Designing a nanobody against a bacterial nucleotidyltransferase domain

The target was a bacterial nucleotidyltransferase domain-containing protein, possibly just one domain of it. The site spanned a helix with exposed aromatic residues and a neighbouring strand with acidic ones. All structures and binding outcomes here were computed, not measured.

Target sequence: MAFQLEKITALAELYGTTRLYLFGSALDNPDEARDIDLACDGISGWKLYELAARLENELNIPFDVVPLSPPNKFTRLIEQRGRRLL

Starting nanobody: QVQLQESGGGLVQAGESLRLSCAASGGTFNIYAMGWFRQAPGKEREFVASIDWSDGSTYAMDFVKGRFTISRDNSKNTLYLQMNSLKPEDTAVYYCAAFMRRLRGGPSAFRVYWGQGTQVTVSS

Here is the predicted structure of the unmutated complex.
Amino acid sequence: MAFQLEKITALAELYGTTRLYLFGSALDNPDEARDIDLACDGISGWKLYELAARLENELNIPFDVVPLSPPNKFTRLIEQRGRRLL
Amino acid sequence: QVQLQESGGGLVQAGESLRLSCAASGGTFNIYAMGWFRQAPGKEREFVASIDWSDGSTYAMDFVKGRFTISRDNSKNTLYLQMNSLKPEDTAVYYCAAFMRRLRGGPSAFRVYWGQGTQVTVSS
Repeated sequence: MAFQLEKITALAELYGTTRLYLFGSALDNPDEARDIDLACDGISGWKLYELAARLENELNIPFDVVPLSPPNKFTRLIEQRGRRLL
Repeated sequence: QVQLQESGGGLVQAGESLRLSCAASGGTFNIYAMGWFRQAPGKEREFVASIDWSDGSTYAMDFVKGRFTISRDNSKNTLYLQMNSLKPEDTAVYYCAAFMRRLRGGPSAFRVYWGQGTQVTVSS
């Protein structure tokens, strides 16, 4: 998991991500997770889409991606309970 | 769940054109964007172009700008890639991608779904 998180973070930085959170089942049960839930800020549109696709290709696991902007109750919960990677 | 079917690949000579198509079915109301990626032998899959499904705005990488045009036909839920002035370095498997909204009763998330790919081979 630690090596995977370093790679996720490095790729996100490359695409200009300013905030990055891990949440969901990969946070709680990393060995059993079948996908990775990320929340991202600082990028949008095609860059966010390209990052999501690049992550899946590099790590061979599906990613669910949540934009942190605009903020809502769910994004605030992620900020409270998620693991900040960037 | 969305199904993506690419077509239009083949073998062509340098300088010729090809048009790729990707038909989307299943869950098409949930598409945020669609795009094309390619993977040459021994290389990482790379982004080529995308189109935002809500407003139709497009983006293409500089290495294909002016040669490749991404477009769509919303009535058929079909994505196109017009590839002109093809070069041997454009040889790759081309993948259609859909960036799908995942409804959870709360905030939106998205996930990438892939087609099976179509081979494009450009000989000199």

Numbering runs sequentially along each chain, without an antibody scheme. Initially, the binder's framework and CDR loops covered the target helix around Trp46, Tyr49 and Ala53, while CDR3 also reached target Asp35, Asp64 and Val65. Each variant was built on the best design so far and compared with it.

1. The p.Tyr32Ile/p.Arg111Trp variant pushed predicted binding downward. In CDR1, Ile32 still met target Tyr49. In CDR3, Arg111 had touched target Pro62 and formed salt bridges with Asp35 and Asp64, whereas Trp111 found no stable partner. The pose shifted and binder Arg104 lost its salt bridges too, suggesting that the acidic patch needed a positive charge at 111.

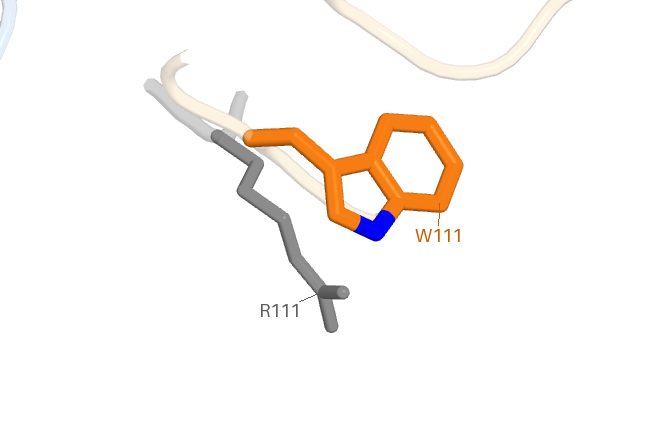
The p.Arg111Trp replacement, old binder overlaid on the new pose, with the old side chain gray, the new orange, and no target residues (otherwise blue) near enough to draw. Each close-up shows one of several predicted models, with close polar atoms joined by dashes; some don't hold up in repeat predictions, and the text doesn't count them.

2. The p.Tyr59Phe/p.Arg111Phe replacements sharply reduced predicted affinity. The binder adopted a different pose, with CDR2 position 59 moving from target Trp46 to Ser44 and Gly45. Phe111, which cannot form salt bridges, made no lasting contact.

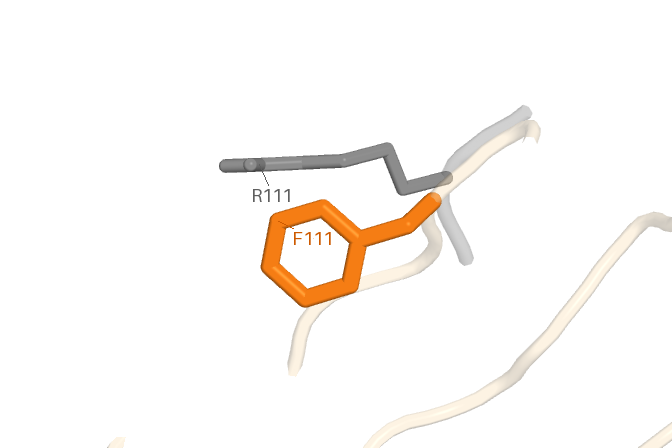
The p.Arg111Phe replacement, old binder overlaid on the new pose, with no target residue near enough to draw.

3. With p.Tyr59Phe/p.Arg111Ile installed, the nanobody was predicted to be a far inferior binder. No reliable pose emerged, so new contacts could not be read. Isoleucine offered the target's aspartates neither charge nor hydrogen bonds, a plausible but unisolated cause.

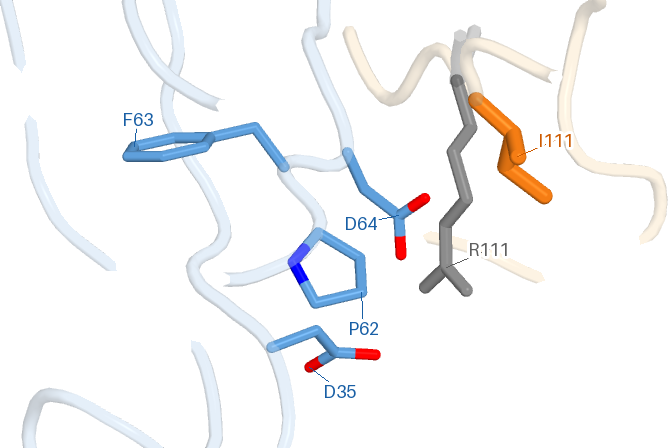
The p.Arg111Ile replacement, overlaid on the earlier pose beside target Asp35, Pro62, Phe63 and Asp64.

4. When p.Met100Ile/p.Ser108Trp went into CDR3, predicted affinity rose. Position 100 had no regular target contact before or after. Ser108 had only grazed target Val66 and Pro67, while Trp108 lay against Pro67 and Pro70, a favourable pairing of rings. Binder Ser50 and Asp52 also gained contact with target Trp46. Either replacement could have contributed, and both were carried forward.

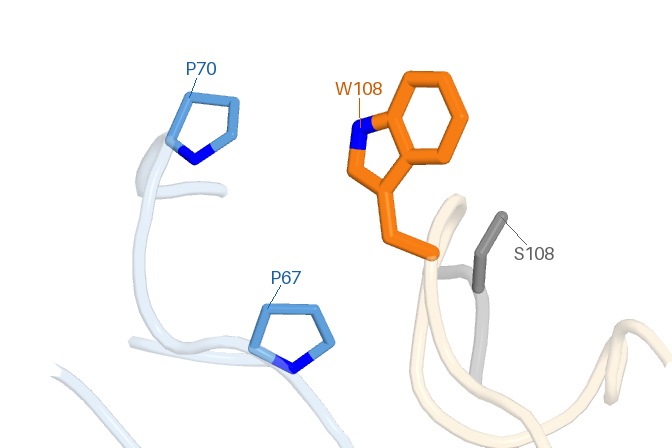
The p.Ser108Trp replacement with target Pro67 and Pro70.

5. Following p.Tyr32Phe/p.Gly106Arg, predicted affinity was roughly maintained. Phe32 sat closer against target Tyr49. Where Gly106 had skimmed target Phe74, Arg106 contacted it and formed salt bridges with Asp37 and Asp64. However, binder Trp108 moved from target Pro67 to Asn72 and Phe74, and framework Arg45 left target Asn57. Gains and losses may have cancelled, and neither replacement was kept.

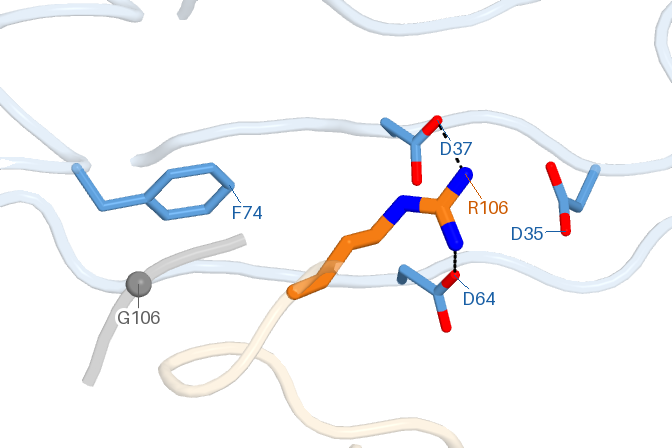
The p.Gly106Arg replacement, old binder overlaid on the new pose, with target Asp35, Asp37, Asp64 and Phe74.

6. The p.Ala33Pro/p.Phe110Leu variant drove predicted binding steeply downward. No dependable pose was found. Binder Ala33 had touched target Tyr49, and Phe110 had nestled among Leu48, Tyr49, Ala52 and Val65, hydrogen bonding backbone to backbone with Val65. Leucine may have underfilled that pocket, or proline may have distorted CDR1.

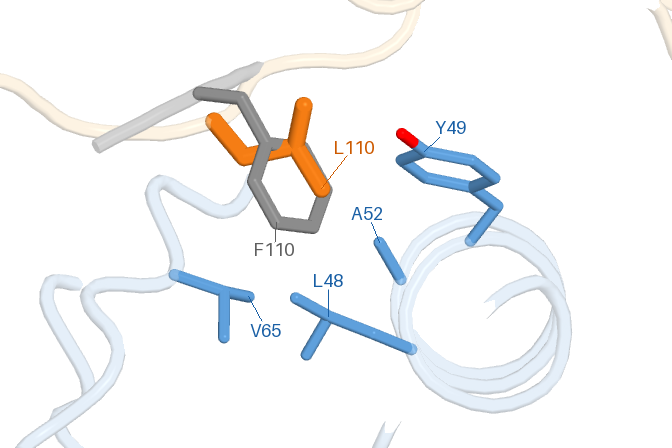
The p.Phe110Leu replacement with target Leu48, Tyr49, Ala52 and Val65.

7. The p.Tyr59Phe/p.Phe99Tyr replacements greatly reduced predicted affinity. Phe59 still met target Trp46. In CDR3, Tyr99 kept contact with target Tyr49 and hydrogen bonded to its backbone, but lost Ala53. These modest changes did not explain so large a drop.

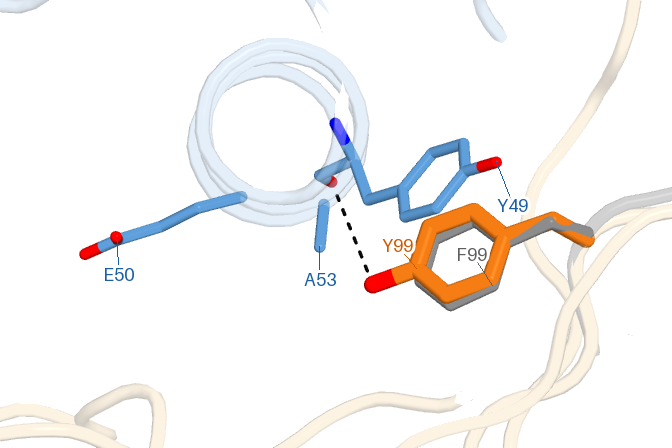
The p.Phe99Tyr replacement with target Tyr49, Glu50 and Ala53.

8. With p.Tyr59Trp/p.Phe110Leu installed, the model indicated an inferior binder. Trp59 stayed against target Trp46, although binder Ser50 and Asp52 lost it. Leu110 preserved the backbone bond to target Val65 but packed only against Leu48, consistent with a side chain too small for the pocket.

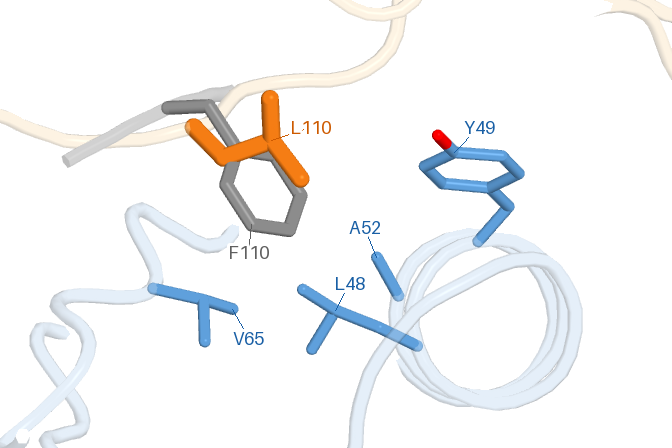
The p.Phe110Leu replacement with target Leu48, Tyr49, Ala52 and Val65.

9. When p.Tyr59Trp/p.Arg111Asn went in, predicted affinity fell steeply. The model could not place the binder reliably. Asparagine is polar but short and neutral, so polarity alone probably could not replace arginine's reach and charge, though Trp59 may have shared responsibility.

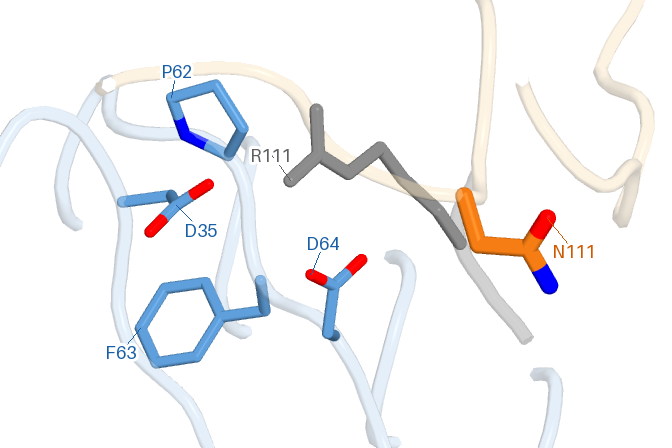
The p.Arg111Asn replacement, overlaid on the earlier pose beside target Asp35, Pro62, Phe63 and Asp64.

10. Following p.Gly105Tyr/p.Phe110Ile, predicted affinity decreased. In CDR3, Gly105 had only brushed target Val66 and Phe74, and Tyr105 leaned on Asp64 instead. Ile110 retained target Leu48, Tyr49 and the backbone bond, but lost side-chain contact with Ala52 and Val65. Again, an aliphatic residue seemed to fill the pocket incompletely.

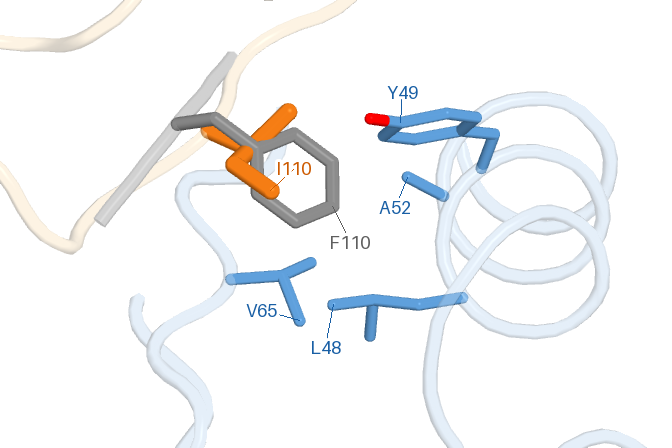
The p.Phe110Ile replacement with target Leu48, Tyr49, Ala52 and Val65.

11. The p.Tyr59Phe/p.Arg111Tyr variant sent predicted binding far lower. There was no trustworthy pose to inspect. Tyrosine's hydroxyl was presumably a poor substitute for a positive charge between target Asp35 and Asp64, although position 59 had changed as well.

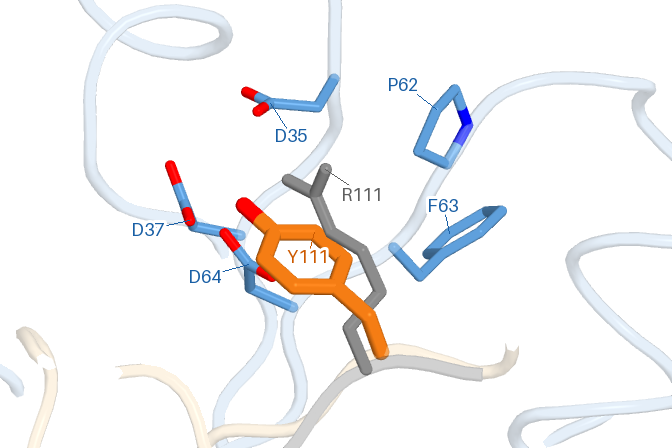
The p.Arg111Tyr replacement, overlaid on the earlier pose beside target Asp35, Asp37, Pro62, Phe63 and Asp64.

12. The p.Gly105Leu/p.Trp108Gly replacements enhanced predicted affinity. Leu105 reached target Asp64, Val66 and Phe74, covering greasy surface that glycine had scarcely met. Gly108 gave up tryptophan's packing against target Pro67 and Pro70, so that contact was dispensable here. Leucine's fit or glycine's flexibility could have helped, and both were carried forward.

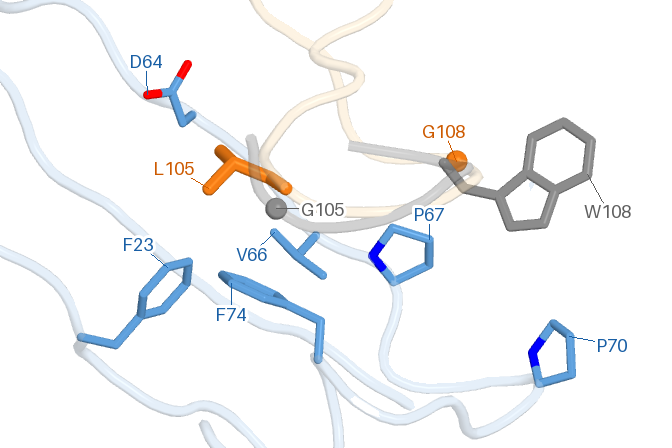
The p.Gly105Leu/p.Trp108Gly replacements with target Phe23, Asp64, Val66, Pro67, Pro70 and Phe74.

13. With p.Phe99Met/p.Phe110Tyr installed, a much weaker binder was predicted. Met99 kept target Tyr49 and added Leu48. Tyr110 held the backbone bond but left the pocket for target Pro67, while binder Leu105 lost target Val66. The added hydroxyl may have been hard to accommodate in that nonpolar space.

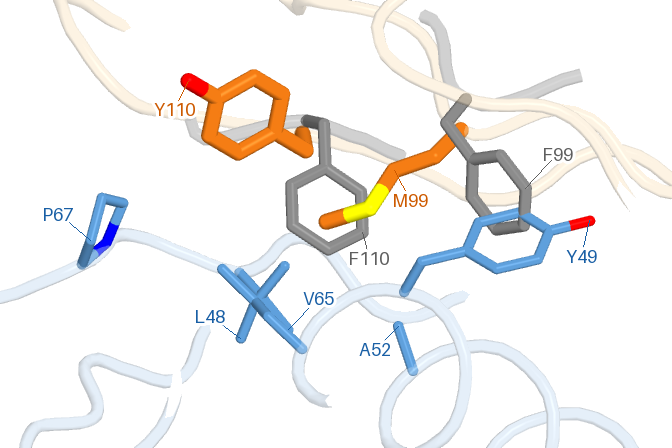
The p.Phe99Met/p.Phe110Tyr replacements with target Leu48, Tyr49, Ala52, Val65 and Pro67.

14. When p.Tyr32Leu/p.Ser50Phe went in, predicted affinity rose. Position 32 remained in only glancing contact with target Tyr49. In CDR2, Ser50 had touched just target Trp46, whereas Phe50 spanned Trp46, Tyr49 and Glu50. Broader coverage of the helix's aromatic face was the likelier explanation, though it was not tested alone. Both replacements were carried forward.

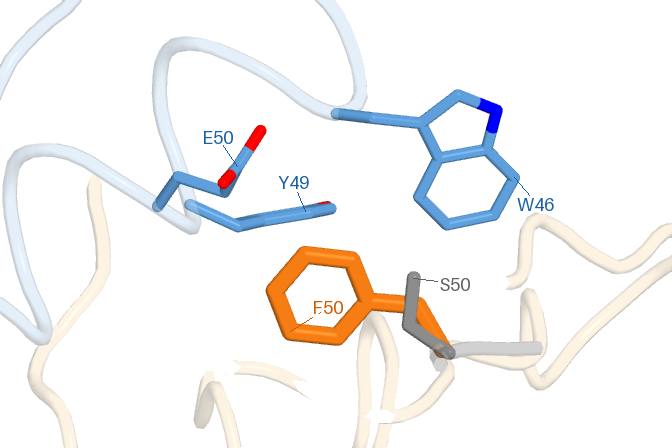
The p.Ser50Phe replacement with target Trp46, Tyr49 and Glu50.

15. Following p.Thr58Gly/p.Phe110Tyr, predicted affinity decreased. In CDR2, Gly58 lost threonine's marginal contact with target Trp46. This time Tyr110 stayed among target Tyr49, Ala52 and Val65, trading packing against Leu48 for a hydrogen bond to its backbone. That bond may not have repaid the cost of burying a hydroxyl, or glycine may have loosened CDR2.

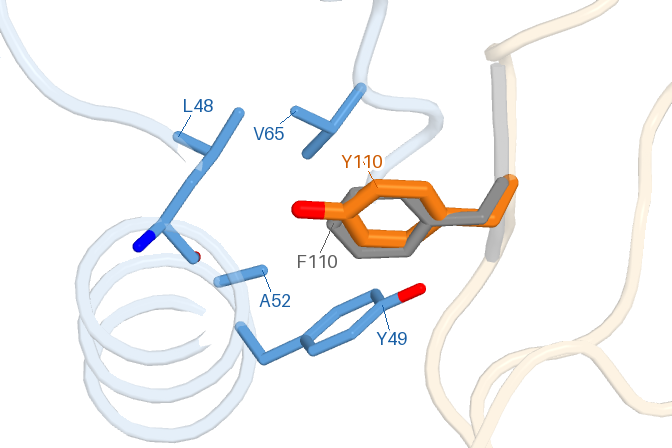
The p.Phe110Tyr replacement with target Leu48, Tyr49, Ala52 and Val65.

16. The p.Arg102Met/p.Leu103Lys replacements were about neutral for predicted affinity. In CDR3, Met102 lost arginine's salt bridge and hardly reached target Asp64, while position 103 stayed without a consistent contact. That bridge therefore seemed expendable, perhaps because binder Arg111 also engaged Asp64. Neither replacement was kept.

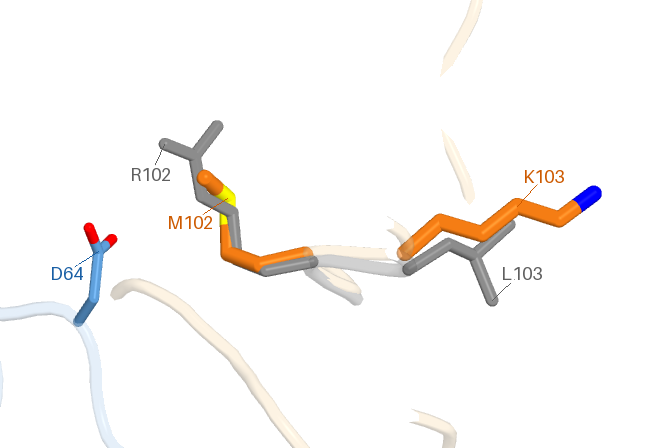
The p.Arg102Met/p.Leu103Lys replacements with target Asp64.

The best design overall was variant 14, carrying p.Tyr32Leu/p.Ser50Phe/p.Met100Ile/p.Gly105Leu/p.Ser108Gly. Its interface was modelled confidently, and its predicted binding was far better than the starting design's.

Final nanobody: QVQLQESGGGLVQAGESLRLSCAASGGTFNILAMGWFRQAPGKEREFVAFIDWSDGSTYAMDFVKGRFTISRDNSKNTLYLQMNSLKPEDTAVYYCAAFIRRLRLGPGAFRVYWGQGTQVTVSS

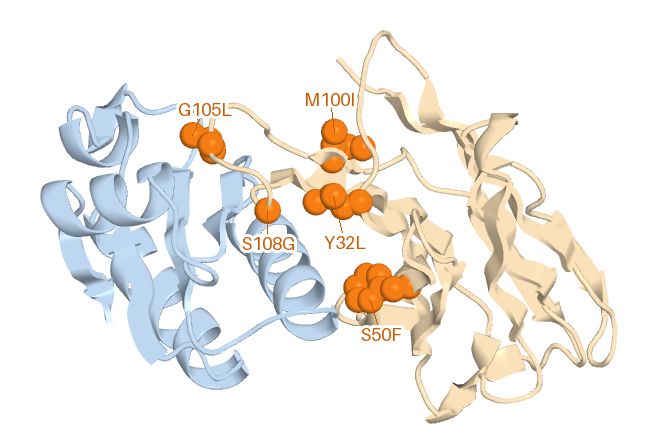
The final complex, target pale blue and binder pale orange, with side chains that differ from the start as orange spheres.

The predictions favoured a binder with phenylalanine at 110, filling the target's Leu48, Tyr49, Ala52 and Val65 pocket while bonding to the Val65 backbone, and arginine at 111, bridging target Asp35 and Asp64. Around these, they favoured aromatic coverage of target Trp46 and Tyr49 by binder Phe50, Tyr59 and Phe99, and binder Leu105 against target Val66, paired with Gly108. Binder positions 32 and 102 appeared more tolerant, and extra salt bridges from 106 brought no net gain.

The predictions argued against neutral residues at 111, and against leucine, isoleucine or tyrosine at 110. Every variant that altered binder Tyr59 or Phe99 also fared worse, but always alongside another change. All replacements came in pairs, so these preferences remained inferences, best supported at 110 and 111.